# Mutating a nanobody against a bacterial anti-sigma factor antagonist

An arginine on one of the target's helices stood out in this binding site, its long, positively charged side chain sharing the surface with acidic and hydrophobic residues. The target was a bacterial anti-sigma factor antagonist, and the binder was a nanobody. Nothing here was measured: all structures and outcomes were predicted.

Target sequence: MEIKLETINNITILNVEGDIFAEDSMKLKDALDKLFQSNKIKVILNLDKTNVISSVGLGVILAALIKFRKYSGDICLCLVKDFVKKVLKTTKVDNIVEAYENVAAAVEALS

Starting nanobody: QVQLVESGGGLVQPGRSLRLSCAASGYISSFKRTAWYRQAPGKQRELVASIYSGGYIVYADSVKGRFTISRDNGKNTVYLQMNSLKPEDTAVYYCNVGSLAYWGQGTQVTVSS

Predicted complex (target, then binder):
Amino acid sequence: MEIKLETINNITILNVEGDIFAEDSMKLKDALDKLFQSNKIKVILNLDKTNVISSVGLGVILAALIKFRKYSGDICLCLVKDFVKKVLKTTKVDNIVEAYENVAAAVEALS
Amino acid sequence: QVQLVESGGGLVQPGRSLRLSCAASGYISSFKRTAWYRQAPGKQRELVASIYSGGYIVYADSVKGRFTISRDNGKNTVYLQMNSLKPEDTAVYYCNVGSLAYWGQGTQVTVSS
Repeated sequence: MEIKLETINNITILNVEGDIFAEDSMKLKDALDKLFQSNKIKVILNLDKTNVISSVGLGVILAALIKFRKYSGDICLCLVKDFVKKVLKTTKVDNIVEAYENVAAAVEALS
Repeated sequence: QVQLVESGGGLVQPGRSLRLSCAASGYISSFKRTAWYRQAPGKQRELVASIYSGGYIVYADSVKGRFTISRDNGKNTVYLQMNSLKPEDTAVYYCNVGSLAYWGQGTQVTVSS
């Protein structure tokens, strides 16, 4: 799994390239922790290349989301594929995290 | 487009109560999460409470047990009941929906003797 960053105004996009297995979760956590420490707390996770996400990976996202929301930030998802969308629904994480159809919609929500 | 209008702020003595209301122009039931934030002078805006469409509720540690968030979908309104108010609760209170997209103009709460 690789992560490529982009910035649009004060919003950071994490382009996740590959599946998020349990062994990838520390890399994701470190990326989100660095953004929080830099006060870059408006974040989009682009999952257009992610077919699978582990429960550990979901936990990392949720822990960061709660922390970001504490300070008027947020973490949103976009371009979520069907299997990951099903996982979000069955775990009820879809009640907590927002997912948008494309990057532009997510950017609008964080602006 | 959603417009949000807060009301119910004011000046009160410590230990008293206030109830904030947030009236929405759009259907509040269409949003997964509704939140109250506050901003004191010189501080960053912080979460006070949030309520999710499924009934899940989050409170900041500093207000737990004293504040209660609720939502009335029929009246298209979100409430924040604030009991046992302290001077450190002094802030402008904002309601928020749609992630970070829609905010009210804020209502001032001042707790002072």

Residues are numbered sequentially along each chain, not by an antibody scheme. The starting nanobody, which served as the first running best, met the target with its framework and all three binding loops (CDR1, CDR2 and CDR3). Every mutation was made in the binder.

## Trial 1: Tyr52Arg, Leu100Pro and Ala101Ile

Put simply, these mutations were predicted to make the binder stick far less tightly. In CDR2, Tyr52 had hydrogen-bonded to target Arg69 and rested against Ile96. In CDR3, Leu100 and Ala101 had formed backbone hydrogen bonds with target Ala109. The variant could not be placed reliably. Arginine may have repelled Arg69, or proline may have distorted CDR3, but the effects were inseparable.

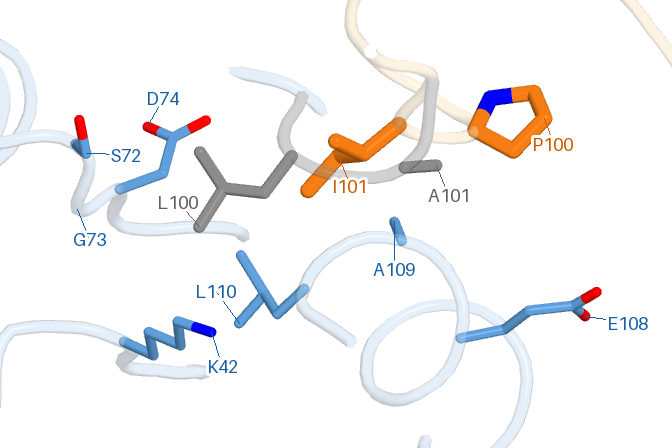
Leu100Pro and Ala101Ile are overlaid on the earlier pose near target Asp74, Ala109 and Leu110, with old side chains gray, new ones orange and target residues blue. Throughout, dashed lines are the polar contacts of just the one model drawn; the description keeps to bonds found in a majority of the models.

## Trial 2: Thr34Met

With Thr34Met applied, predicted binding was greatly reduced. This CDR1 threonine had no lasting contact with the target, so contacts did not explain why the variant lacked a dependable binding position. The longer methionine perhaps disturbed the nanobody's own packing.

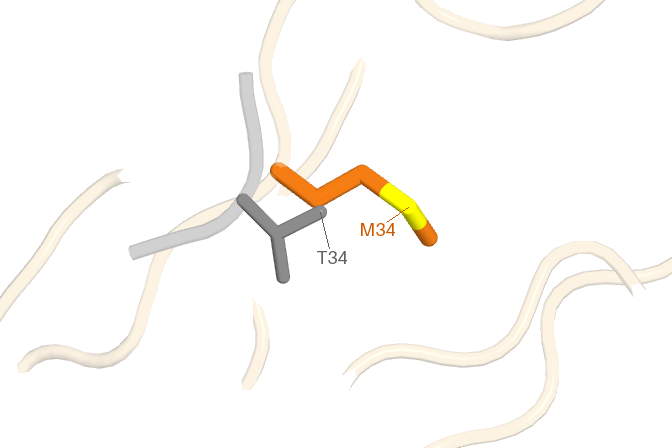
Thr34Met is shown with no target residue close enough to draw.

## Trial 3: Tyr52Gln, Ser99Asp and Leu100Ile

What happened to modelled binding with these mutations was that it fell sharply, leaving no trustworthy complex. Ser99 in CDR3 had hydrogen-bonded to target Asp74, so aspartate plausibly brought like charges together. Glutamine also removed the ring that had lain against target Ile96.

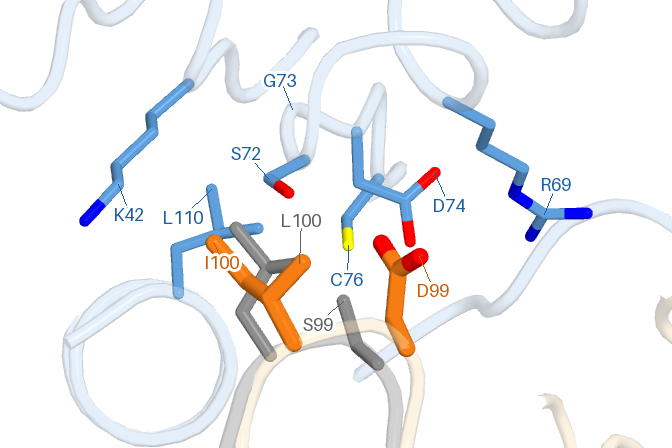
Leu100Ile and Ser99Asp are overlaid on the earlier pose near target Gly73, Asp74 and Leu110.

## Trial 4: Tyr52Pro, Ser99Asn and Leu100Val

Put simply, this set made the computed grip far weaker, and the binder's placement became uncertain. Proline could not supply the hydrogen bond from Tyr52 to target Arg69. Valine may also have been too short for the niche that Leu100 had occupied among target Lys42, Ser72, Gly73, Asp74 and Leu110.

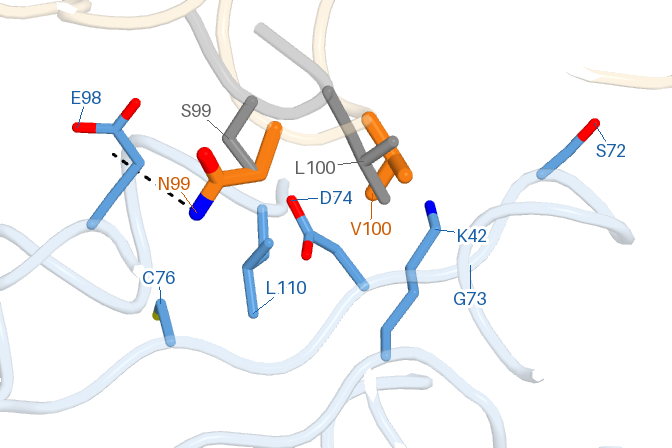
Leu100Val and Ser99Asn appear beside target Lys42, Asp74 and Leu110.

## Trial 5: Tyr52Trp, Ser99Asp and Leu100Ile

With these mutations applied, expected binding was much reduced, and no clear arrangement emerged. Tryptophan kept position 52 aromatic but added bulk and lacked tyrosine's hydroxyl. Aspartate again replaced a hydrogen-bond partner of the target's acidic Asp74, so either change could have contributed.

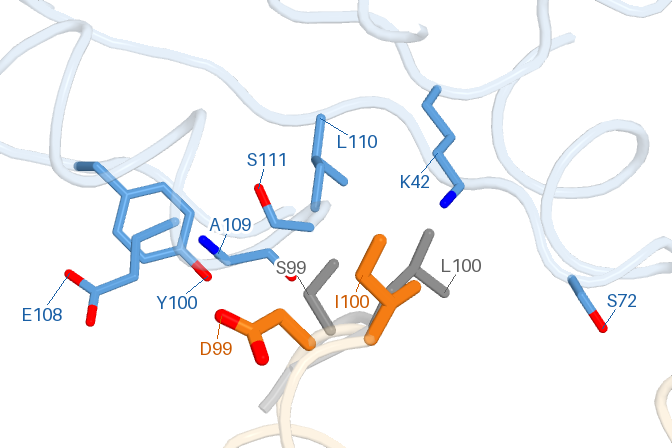
Leu100Ile and Ser99Asp are overlaid on the earlier pose near target Lys42, Ala109 and Leu110.

## Trial 6: Lys32Leu, Ser99Trp and Leu100Phe

What happened to predicted binding here was that it dropped steeply. Lys32 in CDR1 had hydrogen-bonded to the backbone of target Asp94 and touched Glu98. Leucine's side chain could not donate that bond, and the new rings may have crowded CDR3. Without a credible complex, the cause stayed open.

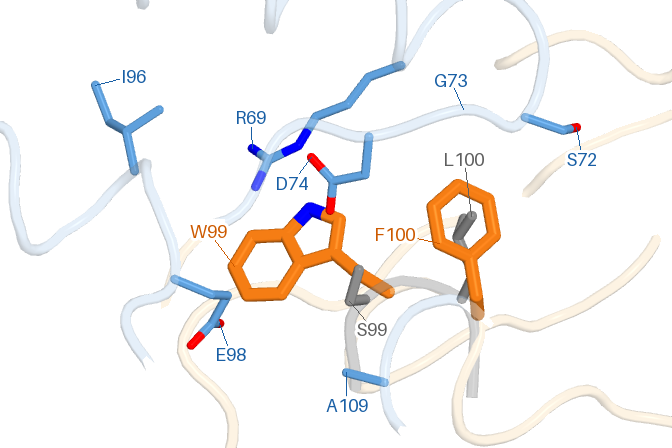
Leu100Phe and Ser99Trp are overlaid on the earlier pose near target Arg69, Asp74 and Glu98.

## Trial 7: Ser99Trp

Put simply, Ser99Trp alone was predicted to make the binder stick far less tightly. Serine had bonded to target Asp74 and touched Ala109, whereas the tryptophan variant found no convincing fit. A broad, rigid ring apparently did not suit this polar spot.

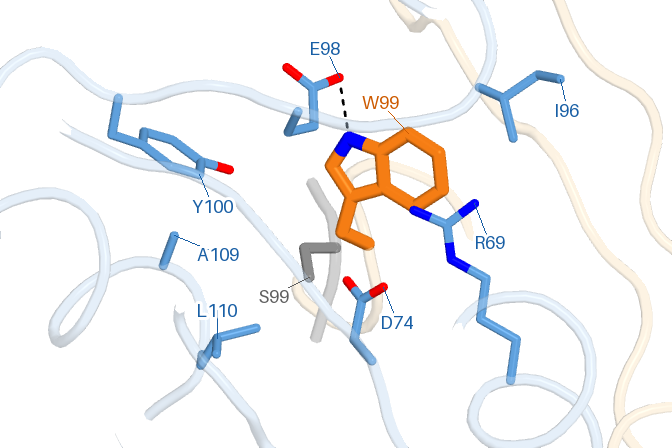
Ser99Trp is shown among target Asp74, Glu98 and Ala109.

## Trial 8: Arg33Trp, Gly54Ser and Ser99Arg

With these mutations applied, predicted binding was enhanced, and the variant became the running best. Arg33 in CDR1 had held a positive charge close to target Arg69, and tryptophan kept the contact without the charge. Arg99 exchanged serine's hydrogen bond to target Asp74 for a salt bridge with Glu98.

Position 54 in CDR2 made no stable contact before or after, and binder Leu100 lost touch with target Lys42 and Ser72. Better charge matching was a likely explanation, although no mutation could be credited alone.

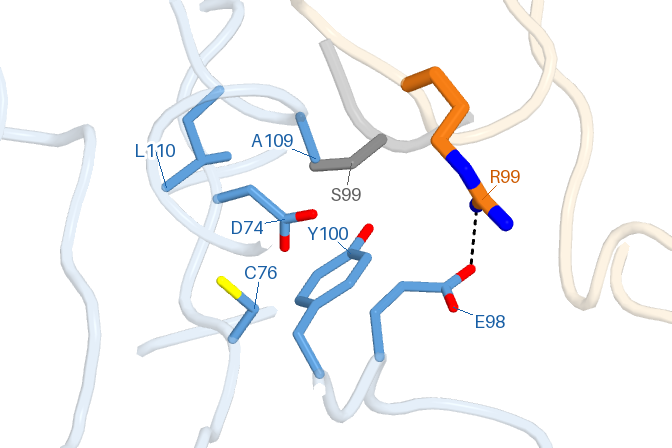
Ser99Arg appears with target Asp74, Glu98 and Tyr100.

## Trial 9: Tyr52Phe

What happened to computed binding with Tyr52Phe was that it fell far below the new running best. Phenylalanine removed only the hydroxyl, yet the binder could no longer be positioned with confidence. This suggested that the hydrogen bond to target Arg69 mattered greatly, and that a ring to meet Ile96 was insufficient.

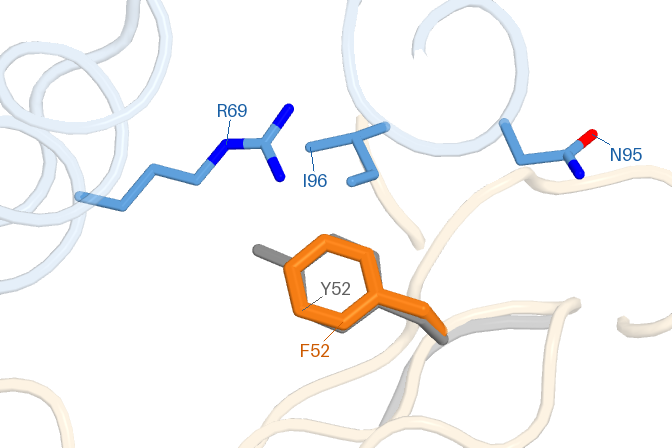
Tyr52Phe is shown with target Arg69, Asn95 and Ile96.

## Trial 10: Tyr56Ile

Put simply, Tyr56Ile was predicted to make the binder stick more tightly, and it joined the trial 8 mutations in the running best. Neither residue at this CDR2 position touched the target consistently, so contacts did not explain the gain. An effect on loop shape was one possibility.

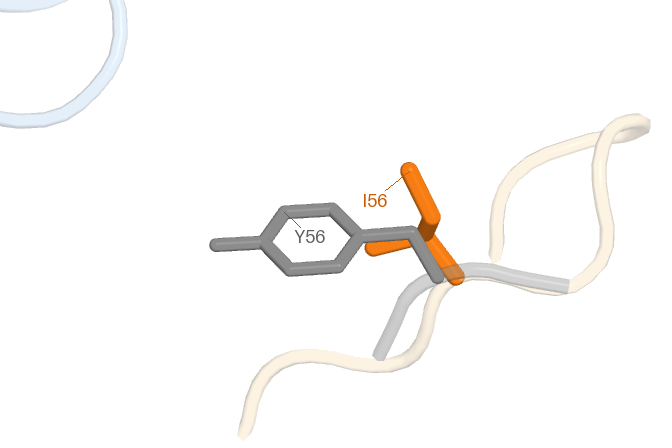
Tyr56Ile appears with no target residue near enough to include.

## Trial 11: Leu100Ile

With Leu100Ile applied, modelled binding was roughly maintained, and the running best kept leucine. Isoleucine preserved contact with target Gly73, Asp74 and Leu110 and also reached Lys42. However, binder positions 100 and 101 lost their backbone bonds to target Ala109, and framework Arg45 no longer leaned on target Ser72. The new packing may have offset these losses.

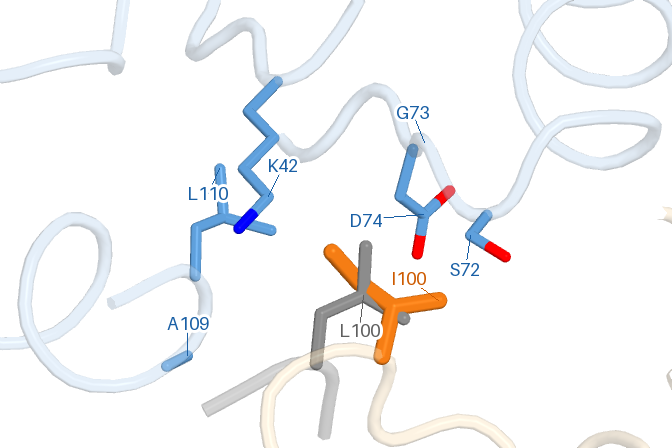
Leu100Ile sits among target Lys42, Gly73, Asp74 and Leu110.

## Trial 12: Tyr52Leu, Leu100Tyr and Ala101Lys

What happened to expected binding with this combination was that it went far down, with no reliable model of the complex. Leucine could not hydrogen-bond to target Arg69. Tyrosine and lysine also added bulk where CDR3 had met target Ala109, Leu110 and Ser111, possibly compounding the loss.

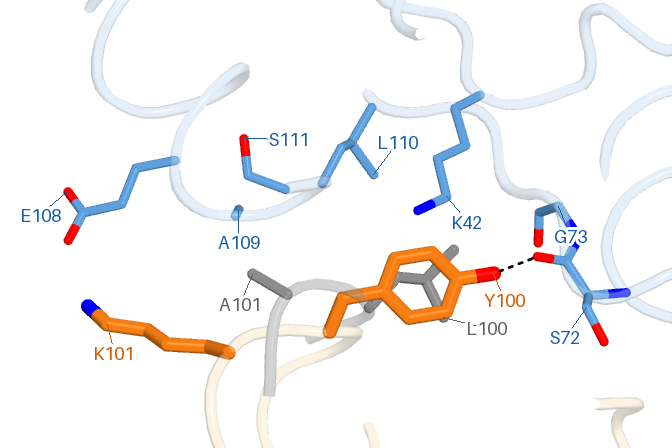
Leu100Tyr and Ala101Lys appear near target Ala109, Leu110 and Ser111.

## Trial 13: Leu100Tyr

Put simply, Leu100Tyr alone made the predicted hold far weaker. Tyrosine reached target Lys42 and hydrogen-bonded to the backbone of Ser72, but gave up the Asp74 contact and the backbone bond to Ala109. Binder Arg45 lost its hydrogen bond and packing with target Ser72, while binder Ser54 replaced Lys32 against target Asn95. The larger ring seemed to shift the interface, at a cost its new bond could not repay.

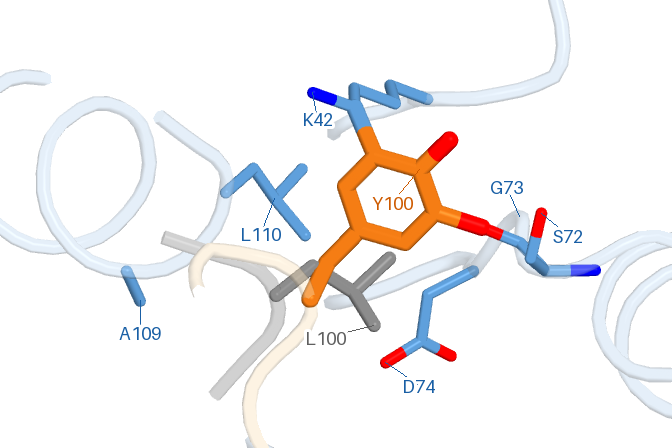
Leu100Tyr is shown beside target Lys42, Ser72 and Leu110.

## Trial 14: Tyr52Thr, Leu100Phe and Ala101Asn

With these mutations applied, computed binding was severely reduced, and the binding geometry was unresolved. Threonine offered a hydroxyl but was probably too short to reach target Arg69. Phenylalanine may have crowded the niche by target Leu110, and asparagine's share was unknown.

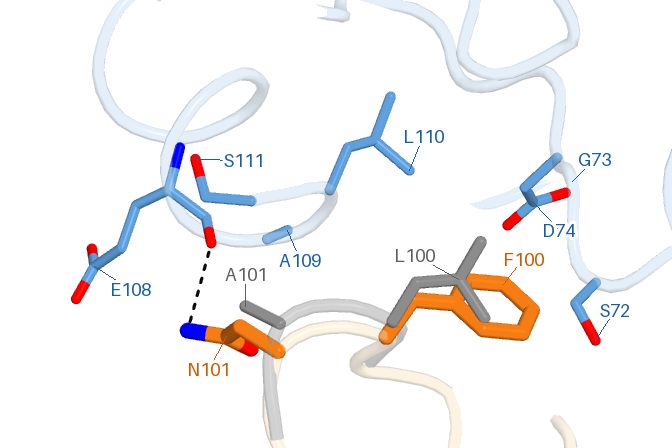
Leu100Phe and Ala101Asn appear with target Gly73, Ala109 and Leu110.

## Trial 15: Arg99Pro

What happened to predicted binding with Arg99Pro was that it went down. Proline traded the salt bridge with target Glu98 for contact with Ala109. Binder Leu100 regained target Lys42 and Ser72, and binder Trp103 also met Ser72. Meanwhile, binder Arg45 lost its hydrogen bond to that serine, and binder Ala101 parted from target Ser111. The added packing apparently could not replace the polar interactions.

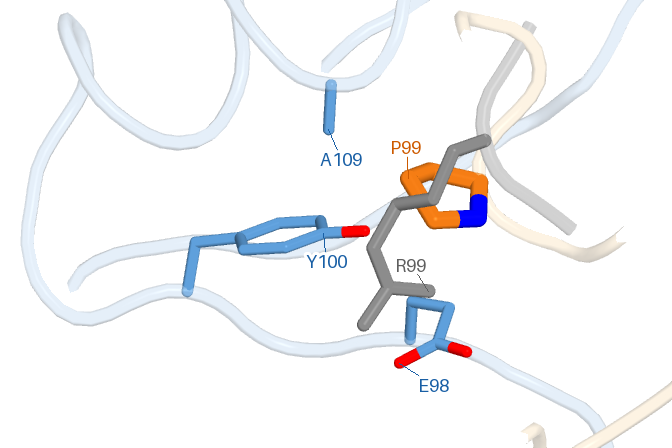
Arg99Pro is shown with target Glu98, Tyr100 and Ala109.

## Trial 16: Leu100Asn

Put simply, Leu100Asn was predicted to make the binder stick far less tightly, and no dependable complex formed in the model. Asparagine is close to leucine in size but polar, so the niche by target Gly73, Asp74 and Leu110 probably needed hydrophobic character as well as fit.

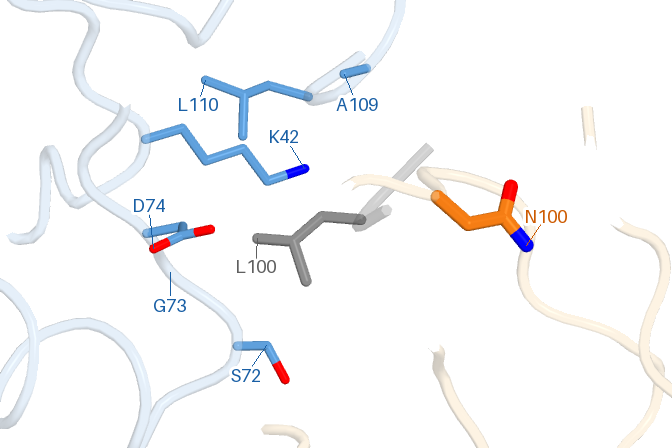
Leu100Asn is overlaid on the earlier pose near target Gly73, Asp74 and Leu110.

## The final design

The overall best was the trial 10 design, carrying Arg33Trp, Gly54Ser, Tyr56Ile and Ser99Arg. It was predicted to bind far better than the starting nanobody, through a confidently modelled interface.

Final nanobody: QVQLVESGGGLVQPGRSLRLSCAASGYISSFKWTAWYRQAPGKQRELVASIYSSGIIVYADSVKGRFTISRDNGKNTVYLQMNSLKPEDTAVYYCNVGRLAYWGQGTQVTVSS

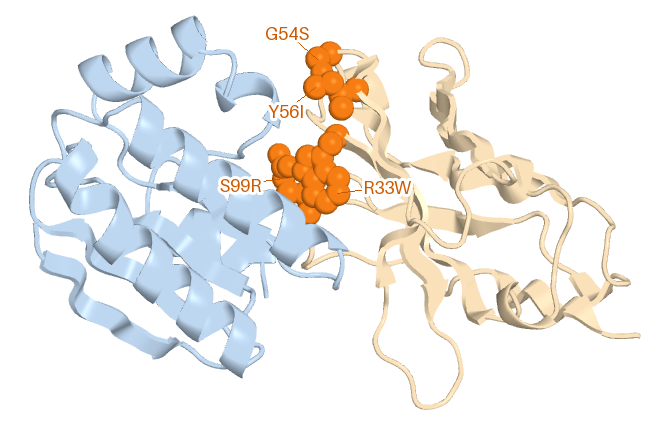
The whole final complex shows the target in pale blue and the binder in pale orange, with side chains that differ from the start as orange spheres.

## What this target wanted from a binder

The predictions favored tyrosine at binder position 52, bonding to target Arg69 and resting on Ile96. At position 100 they favored a medium-sized aliphatic side chain, leucine or isoleucine. Tryptophan at 33 beside target Arg69 and arginine at 99 opposite target Glu98 were favored as part of a set with Ser54. Isoleucine at 56 helped without steady target contact.

The rest of the modelled interface relied heavily on backbone hydrogen bonds. Binder Lys32 engaged target Asp94 and Val97, and binder Leu100 and Ala101 paired with target Ala109. Framework Tyr37, Leu47 and Arg45 held target Arg69, Lys70 and Ser72, respectively.

The predictions disfavored removing the hydroxyl at binder position 52, placing tryptophan or proline at 99, placing tyrosine or asparagine at 100, and introducing methionine at 34.